Minibinder design against a superoxide dismutase family protein from Noviherbaspirillum sp.

The target is a superoxide dismutase family protein from Noviherbaspirillum sp.; enzymes of this family break down superoxide. The binder is a 65-residue minibinder. Everything here is computed, not measured: the poses come from a structure prediction model, and each reported effect rests on how that model rates the interface. Whether any of these designs really binds is unknown.

Target sequence: MKLLPVVISAALLAACQSSPTQSGGKQARAMLEPRSGSSVTGQADFAERGDKVLVSVKVSGLKPNAQHGFHVHEKGDCSAPDGMSTGGHFNPDGHPHSHAKKTPRHAGDMENLVADAKGVAVATFELDTIRVDNGKYGIVDRAVIVHTNPDDYTTQPTGNAGGRIACGLIRKI
Starting design: QQQIQQQNVQFLQQKLKKGKKLNPDDIVEQESLLDHFKKVGDKNSLKLAKMMKKAIKQQKKMRQQ

Here is the predicted structure of the unmutated complex.
Amino acid sequence: MKLLPVVISAALLAACQSSPTQSGGKQARAMLEPRSGSSVTGQADFAERGDKVLVSVKVSGLKPNAQHGFHVHEKGDCSAPDGMSTGGHFNPDGHPHSHAKKTPRHAGDMENLVADAKGVAVATFELDTIRVDNGKYGIVDRAVIVHTNPDDYTTQPTGNAGGRIACGLIRKI
Amino acid sequence: QQQIQQQNVQFLQQKLKKGKKLNPDDIVEQESLLDHFKKVGDKNSLKLAKMMKKAIKQQKKMRQQ
Repeated sequence: MKLLPVVISAALLAACQSSPTQSGGKQARAMLEPRSGSSVTGQADFAERGDKVLVSVKVSGLKPNAQHGFHVHEKGDCSAPDGMSTGGHFNPDGHPHSHAKKTPRHAGDMENLVADAKGVAVATFELDTIRVDNGKYGIVDRAVIVHTNPDDYTTQPTGNAGGRIACGLIRKI
Repeated sequence: QQQIQQQNVQFLQQKLKKGKKLNPDDIVEQESLLDHFKKVGDKNSLKLAKMMKKAIKQQKKMRQQ
């Protein structure tokens, strides 16, 4: 009976890709790095699940007990120190900004990150407006941005989310 | 909708009238929307694009002062 070796091997492989091992779905990851002089870091994962994309995100170094705008941006270019090289929200249809559960909205519009007392946000949700590819609605080689202020979900054009405190390039994995 | 797009342009023009600067995030977003209107290319979209281009140019000028 090979309880320990098999479990350890499965756990090790799961640590590398615990999401789909028998996947017809595409996956991508963004490693969030600080911008605008922040200390904000994190990781966002995107996995296709049928006609939706599962988003899993963990971000650290946030203002404790605060909310932060969180969006896919159109350009996969995190080179600017203030994150402005990423352009605007990913918006292939030219829609107004809105809440992630409303139509119309930017394809890249997502719910705010909610930081706990330690400045850590963890969230998982699904989007039906994006794909994990390079098509019109594809997020691969685009960027994800964490903003300093909460997205108010209504103010045009950005939800008044303010400056960009972390940026990550979305890469296929 | 066309009404919401016109509201975005009117908001941008209102800020200029009051001499208020948009933050850089809003300017970049307005530039992306301008490019979208140019891509759509119909008569109304091109009119909105023209108005937005003017307003964005003035916002950038204000920020350099």

In the starting pose, the binder lays its first two helices on the target, mostly against loops. On helix 1, Ile4 sits on target Pro96 and Asn8 on target Gln156. Helix 2 does more. Asp25 lies on target Thr158 and forms a salt bridge with target Arg164, while Asp26 rests on Pro157 and hydrogen-bonds to Thr158. Val28 covers Met84 and Gly87. Glu29 nestles among Gly88, His89, Pro157 and Thr158 and hydrogen-bonds to the backbone of His89, with Gln30 beside it on Pro157. Ser32 hydrogen-bonds to Glu74 and to the backbone of Gly88. Further along, His36 lies on Asp93 and Gly94 and hydrogen-bonds to the backbone of Asp93. Each round below starts from the current lead, and only swaps that improve it are carried forward.

Round 1 combines I4A, D25I and L33I. In the starting design, Ile4 covers target Pro96, Asp25 pairs with Arg164, and Leu33 makes only slight contact with Gly94. After I4A, D25I and L33I, the binder is predicted to show a loss in affinity relative to the current lead, which stays unchanged. The model gives no reliable placement for the new side chains. A likely factor is that Ile25 has no charge to offer Arg164, though the trimmed Ile4 may contribute too.

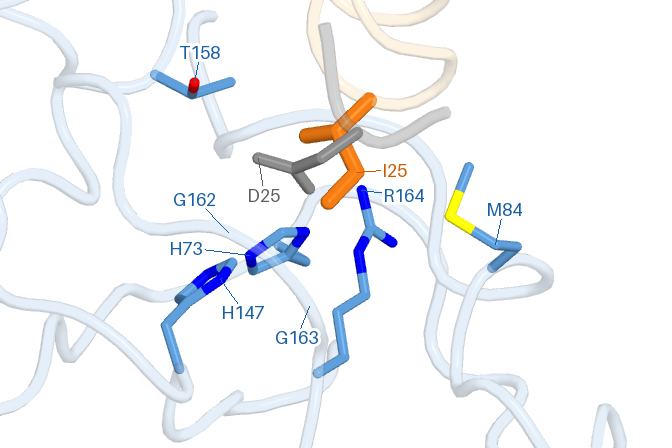
Close-up of D25I near target Met84, Thr158 and Arg164, with the old side chain in gray, the new one in orange and the target's residues in blue. Each close-up shows one of several predicted models, with close polar atoms joined by dashes; only those that persist from model to model count as bonds in the text.

Round 2 brings F11H, D25E and E29R. Phe11 grazes target Gln156, Asp25 holds its salt bridge with Arg164, and Glu29 sits among Gly88, His89, Pro157 and Thr158, bonded to the backbone of His89. Benchmarked against the current lead, the F11H, D25E, E29R variant is predicted to rank far lower for binding, so none of it is kept. Its pose is too uncertain to read contacts from. E29R reverses a charge in the middle of the interface, a plausible cause, but the round cannot separate the three swaps.

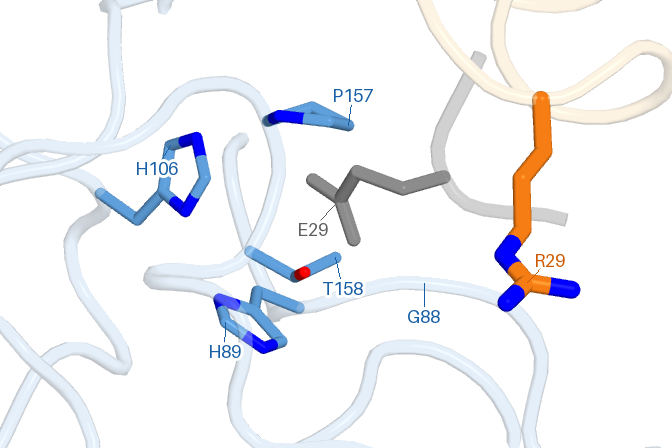
Close-up of E29R near target Gly88, His89, Pro157 and Thr158, with the variant laid onto the earlier design's pose.

Round 3 tries P24G, D26A and E29Y. Pro24 lightly meets target Met84, Asp26 rests on Pro157 with a hydrogen bond to Thr158, and Glu29 has the contacts just described. For the binder carrying P24G, D26A and E29Y, the predicted association with the target is strongly disfavored relative to the current lead, which remains in place. Again the model does not commit to an interface. Ala26 cannot make a side-chain hydrogen bond and Tyr29 lacks the acid's charge, so either could hurt; the blame cannot be divided.

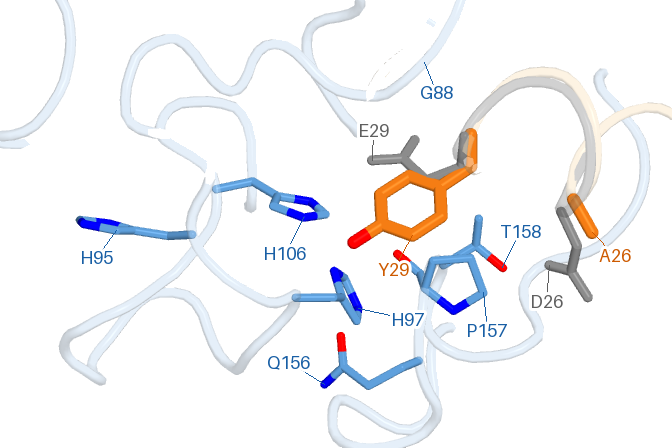
Close-up of E29Y and D26A near target Gly88, His106, Pro157 and Thr158, with the variant laid onto the earlier design's pose.

Round 4 joins N8Y, V28E and V40K. Asn8 lies on target Gln156, Val28 covers Met84 and Gly87, and Val40 has no lasting contact with the target. After N8Y, V28E and V40K, the binder is predicted to show parity in affinity with the current lead, and the swaps are not carried forward. Tyr8 spreads over His95, Pro96, Gln156 and Pro157, while Glu28 keeps Val28's two neighbors and Lys40 still touches nothing steadily. The broader aromatic contact brings no visible net gain, and the contacts do not say why.

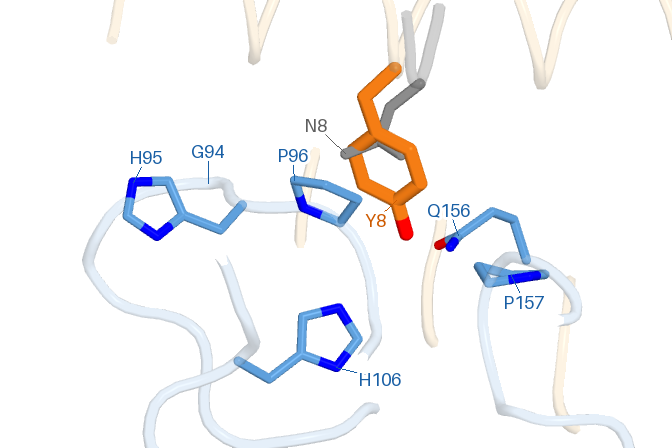
Close-up of N8Y near target His95, Pro96, Gln156 and Pro157, with the old binder laid onto the new pose.

Round 5 is a single swap, D26S. Asp26 packs against target Pro157 and hydrogen-bonds to Thr158. Benchmarked against the current lead, the D26S variant is predicted to rank far lower for binding, and Asp26 stays. No trustworthy pose emerges. Serine is polar but shorter and uncharged, so polarity alone is probably not enough here.

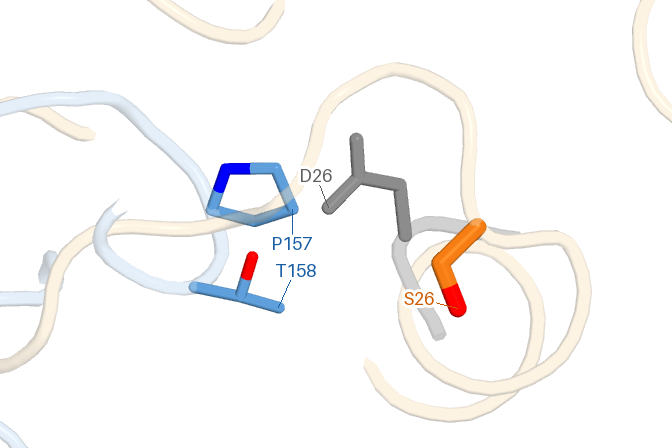
Close-up of D26S near target Pro157 and Thr158, with the variant laid onto the earlier design's pose.

Round 6 tests D25E alone. Asp25 touches target Thr158 and forms the salt bridge with Arg164. For the binder carrying D25E, the predicted association with the target is favored over the current lead, so Glu25 is carried forward. It keeps the salt bridge and now also lies against Met84, Gly162 and Arg164. The likely reason is that glutamate keeps the negative charge on a longer side chain.

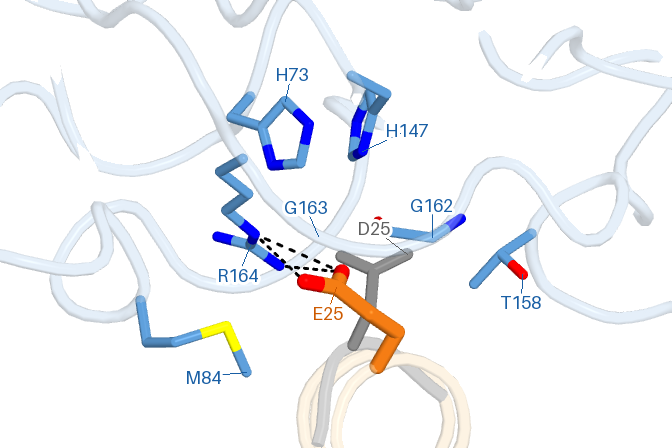
Close-up of D25E near target Met84, Gly162 and Arg164.

Round 7 makes one swap, S32K. Ser32 hydrogen-bonds to target Glu74 and to the backbone of Gly88. After S32K, the binder is predicted to show a large loss in affinity relative to the current lead, and Ser32 is retained. The new contacts cannot be read with confidence. Lysine's positive charge should suit Glu74, so its much greater bulk is the likelier problem.

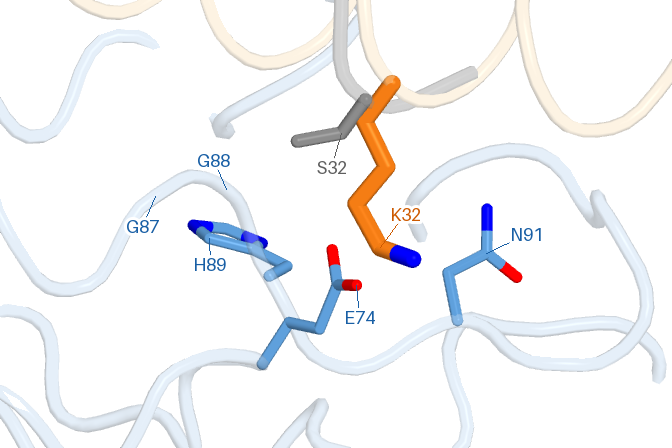
Close-up of S32K near target Glu74, Gly88 and His89.

Round 8 combines N8L, L16A and H36K. In the lead carrying Glu25, neither Asn8 nor Leu16 holds a steady contact with the target; His36 lies on Asp93 and Gly94 and hydrogen-bonds to the backbone of Pro92. Benchmarked against the current lead, the N8L, L16A, H36K variant is predicted to rank far higher for binding, and all three swaps are carried forward. Leu8 now packs against Pro96 and Gln156, and Lys36 lies along Asn91 and Pro92. Ala16 still has no steady contact. Elsewhere, binder Gln5 and Lys15 gain hydrogen bonds to the backbones of Asp93 and Gln156, while Ser32 loses its bond to the backbone of Gly88. A greasy Leu8 against Pro96 is a reasonable source of some of the gain, but the three swaps are not separated.

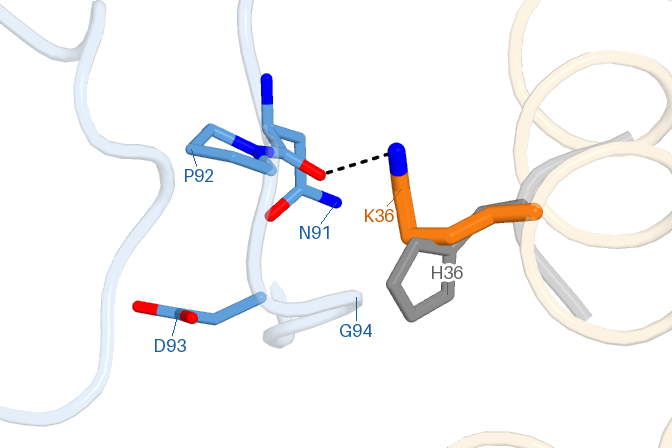
Close-up of H36K near target Asn91, Pro92, Asp93 and Gly94.

Round 9 returns to Asp26 with D26H. The aspartate still rests on target Pro157 and hydrogen-bonds to Thr158. For the binder carrying D26H, the predicted association with the target is strongly disfavored relative to the current lead, which is kept. The interface is again left unresolved. Histidine is polar, but it is bulkier and lacks the acid's negative charge, which may be why it fails to replace aspartate.

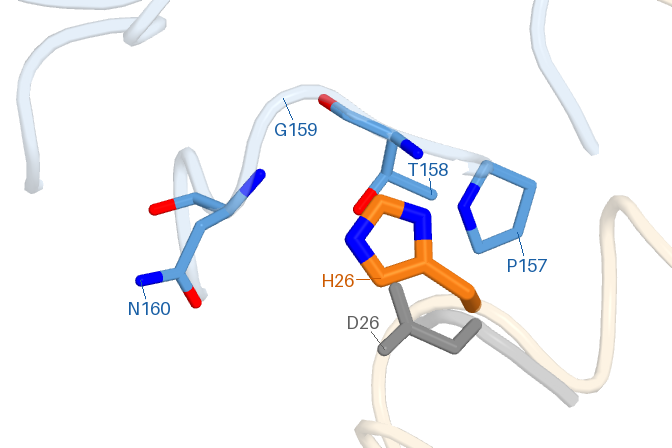
Close-up of D26H near target Pro157, Thr158 and Asn160, with the variant laid onto the earlier design's pose.

Round 10 swaps one residue, Q30M. Gln30 now only skims target Pro157. After Q30M, the binder is predicted to show parity in affinity with the current lead, so Gln30 stays for now. Met30 meets Pro157 just as lightly. With so little contact before or after, a small effect is unsurprising.

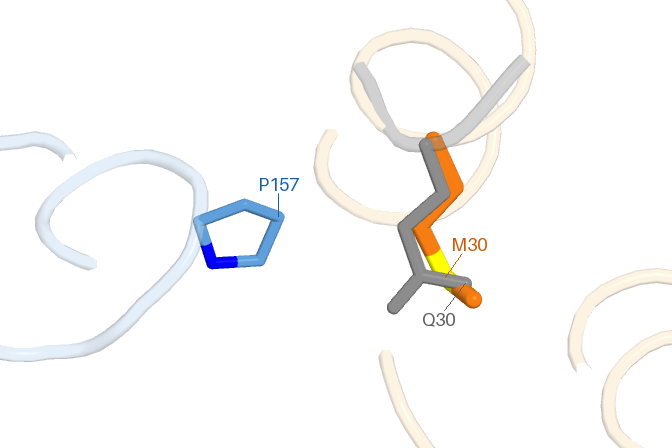
Close-up of Q30M near target Pro157.

Round 11 tests E25W. Glu25 lies against target Met84, Gly162 and Arg164 and holds the salt bridge with Arg164. Benchmarked against the current lead, the E25W variant is predicted to rank far lower for binding, and Glu25 is kept. No dependable pose is available. Tryptophan is large and aromatic but cannot replace the negative charge facing Arg164, the likeliest reason for the drop.

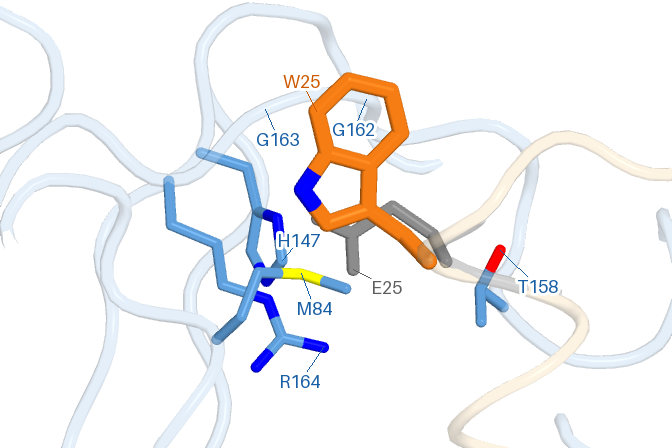
Close-up of E25W near target Met84, Thr158, Gly162 and Arg164.

Round 12 puts together Q1F, D26E and K36R. In the current lead, Gln1 lies on target Asp93, hydrogen-bonding to its backbone and to His95; Asp26 has its usual contacts with Pro157 and Thr158; Lys36 runs along Asn91 and Pro92. For the binder carrying Q1F, D26E and K36R, the predicted association with the target is strongly disfavored relative to the current lead, which stands. The contacts are not resolved. Phe1 cannot make glutamine's side-chain hydrogen bonds, but D26E and K36R both preserve charge, and the round does not show which swap matters most.

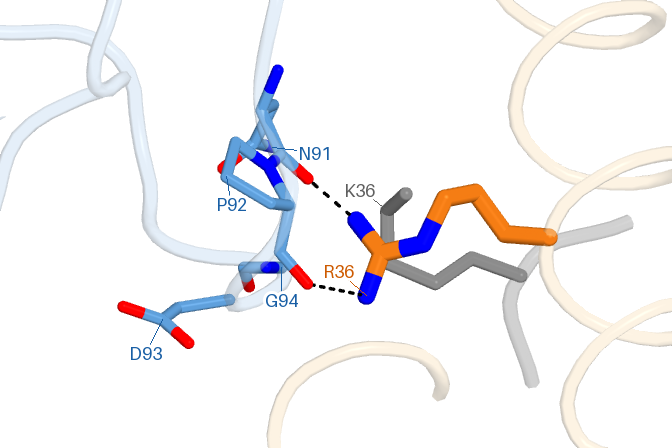
Close-up of K36R near target Asn91, Pro92, Asp93 and Gly94.

Round 13 carries Q1Y, L8S and F11H. Gln1 has the hydrogen bonds just described, Leu8 packs on target Pro96 and Gln156, and Phe11 also lies on Gln156. After Q1Y, L8S and F11H, the binder is predicted to show a large loss in affinity relative to the current lead, and none of the swaps is adopted. The resulting pose is not reliable. Ser8 gives up most of leucine's greasy surface and His11 is more polar than phenylalanine, so a weaker nonpolar patch is a fair guess.

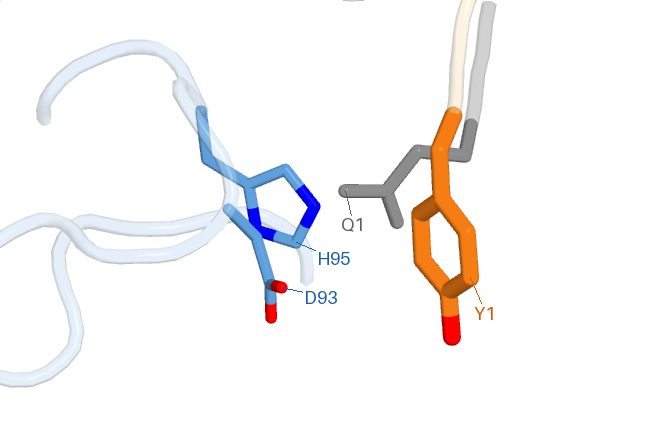
Close-up of Q1Y near target Asp93 and His95.

Round 14 groups N23E, V28M and E29V. Asn23 just reaches target Asn160, Val28 covers Met84 and Gly87, and Glu29 sits among Gly88, His89, His106, Pro157 and Thr158, with its bond to the backbone of His89. Benchmarked against the current lead, the N23E, V28M, E29V variant is predicted to rank far lower for binding, so the lead does not change. Its contacts remain unclear. Val29 has neither charge nor a side chain able to hydrogen-bond, a likely contributor, though the other two swaps may share the cost.

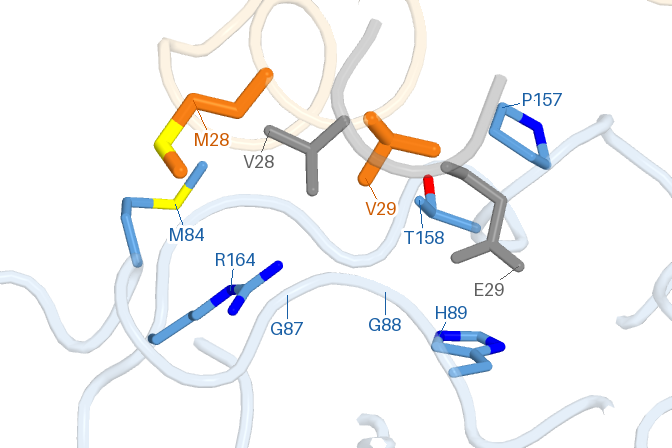
Close-up of E29V and V28M near target Met84, Gly88, His89 and Thr158.

Round 15 combines N23S, Q30M and V40K. Asn23 brushes target Asn160, Gln30 brushes Pro157, and Val40 has no steady contact. For the binder carrying N23S, Q30M and V40K, the predicted association with the target is favored over the current lead, and all three swaps are carried forward. Yet Ser23 loses its slight contact, Met30 touches Pro157 as lightly as Gln30 did, Lys40 stays clear of the target, and Lys15 drops its hydrogen bond to the backbone of Gln156. The contacts do not explain the gain. Q30M alone is predicted to be neutral, so the benefit depends on the other swaps or on the combination.

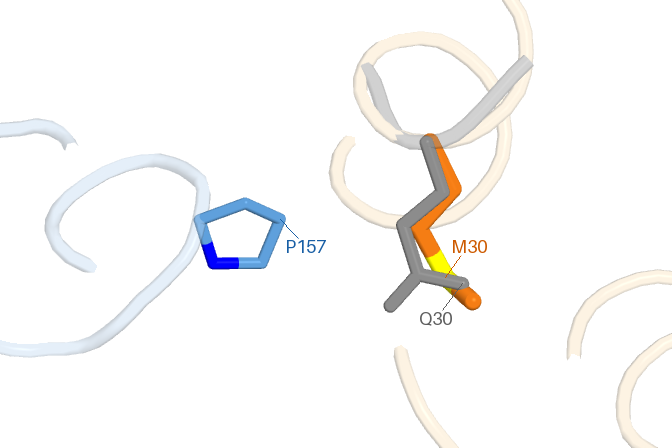
Close-up of Q30M near target Pro157.

Round 16 trims one side chain, E25A. Glu25 packs against target Met84, Gly162 and Arg164 and pairs with Arg164. After E25A, the binder is predicted to show a large loss in affinity relative to the current lead, and Glu25 stays. Ala25 makes only faint contact with Met84, Thr158 and Arg164, and the salt bridge is gone. Lys15 regains its hydrogen bond to the backbone of Gln156, but that does not make up the difference. Losing both charge and reach is the likely reason.

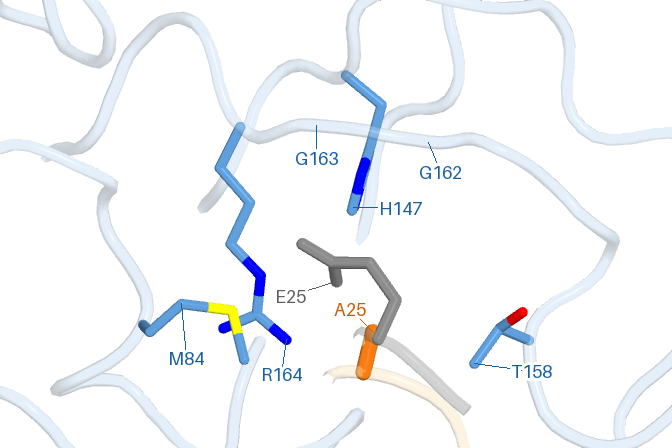
Close-up of E25A near target Met84, Thr158, Gly162 and Arg164.

The best design overall is therefore the lead from round 15, predicted to bind far better than the starting design. It carries N8L, L16A, N23S, D25E, Q30M, H36K and V40K. In its confident computed pose, Lys36 also forms a salt bridge with target Glu74, and Ile4 reaches Pro104 as well as Pro96.

Final design: QQQIQQQLVQFLQQKAKKGKKLSPEDIVEMESLLDKFKKKGDKNSLKLAKMMKKAIKQQKKMRQQ

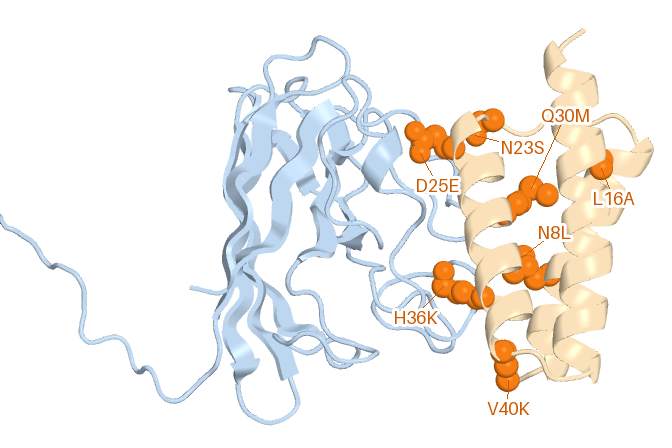
The whole final complex, with the target in pale blue, the binder in pale orange and the side chains that differ from the start as orange spheres.

What the predictions favor for this target is a set of well-placed acids on helix 2, flanked by a greasy patch on helix 1. Position 25 wants a negative charge to pair with target Arg164, and glutamate is preferred to aspartate; alanine and tryptophan each cost a great deal on their own. Position 26 wants aspartate against Pro157 and Thr158: serine and histidine fail alone, while alanine and glutamate appear only in losing combinations. Glutamate is also the safe choice at 29, beside His89, since arginine, tyrosine and valine all sit in losing groups, though never alone. Position 32 should stay small and polar near Glu74, as lysine there is strongly disfavored.

On helix 1, nonpolar side chains at 4, 8 and 11 suit the surface around Pro96 and Gln156, but that evidence comes only from grouped swaps. The same caution applies to lysine at 36, near Glu74, Asn91 and Pro92, and to keeping glutamine at 1. Position 30 tolerates either glutamine or methionine. The main things to avoid are removing the acids at 25 and 26, putting bulk at 32, and assuming that a larger or more aromatic side chain must help.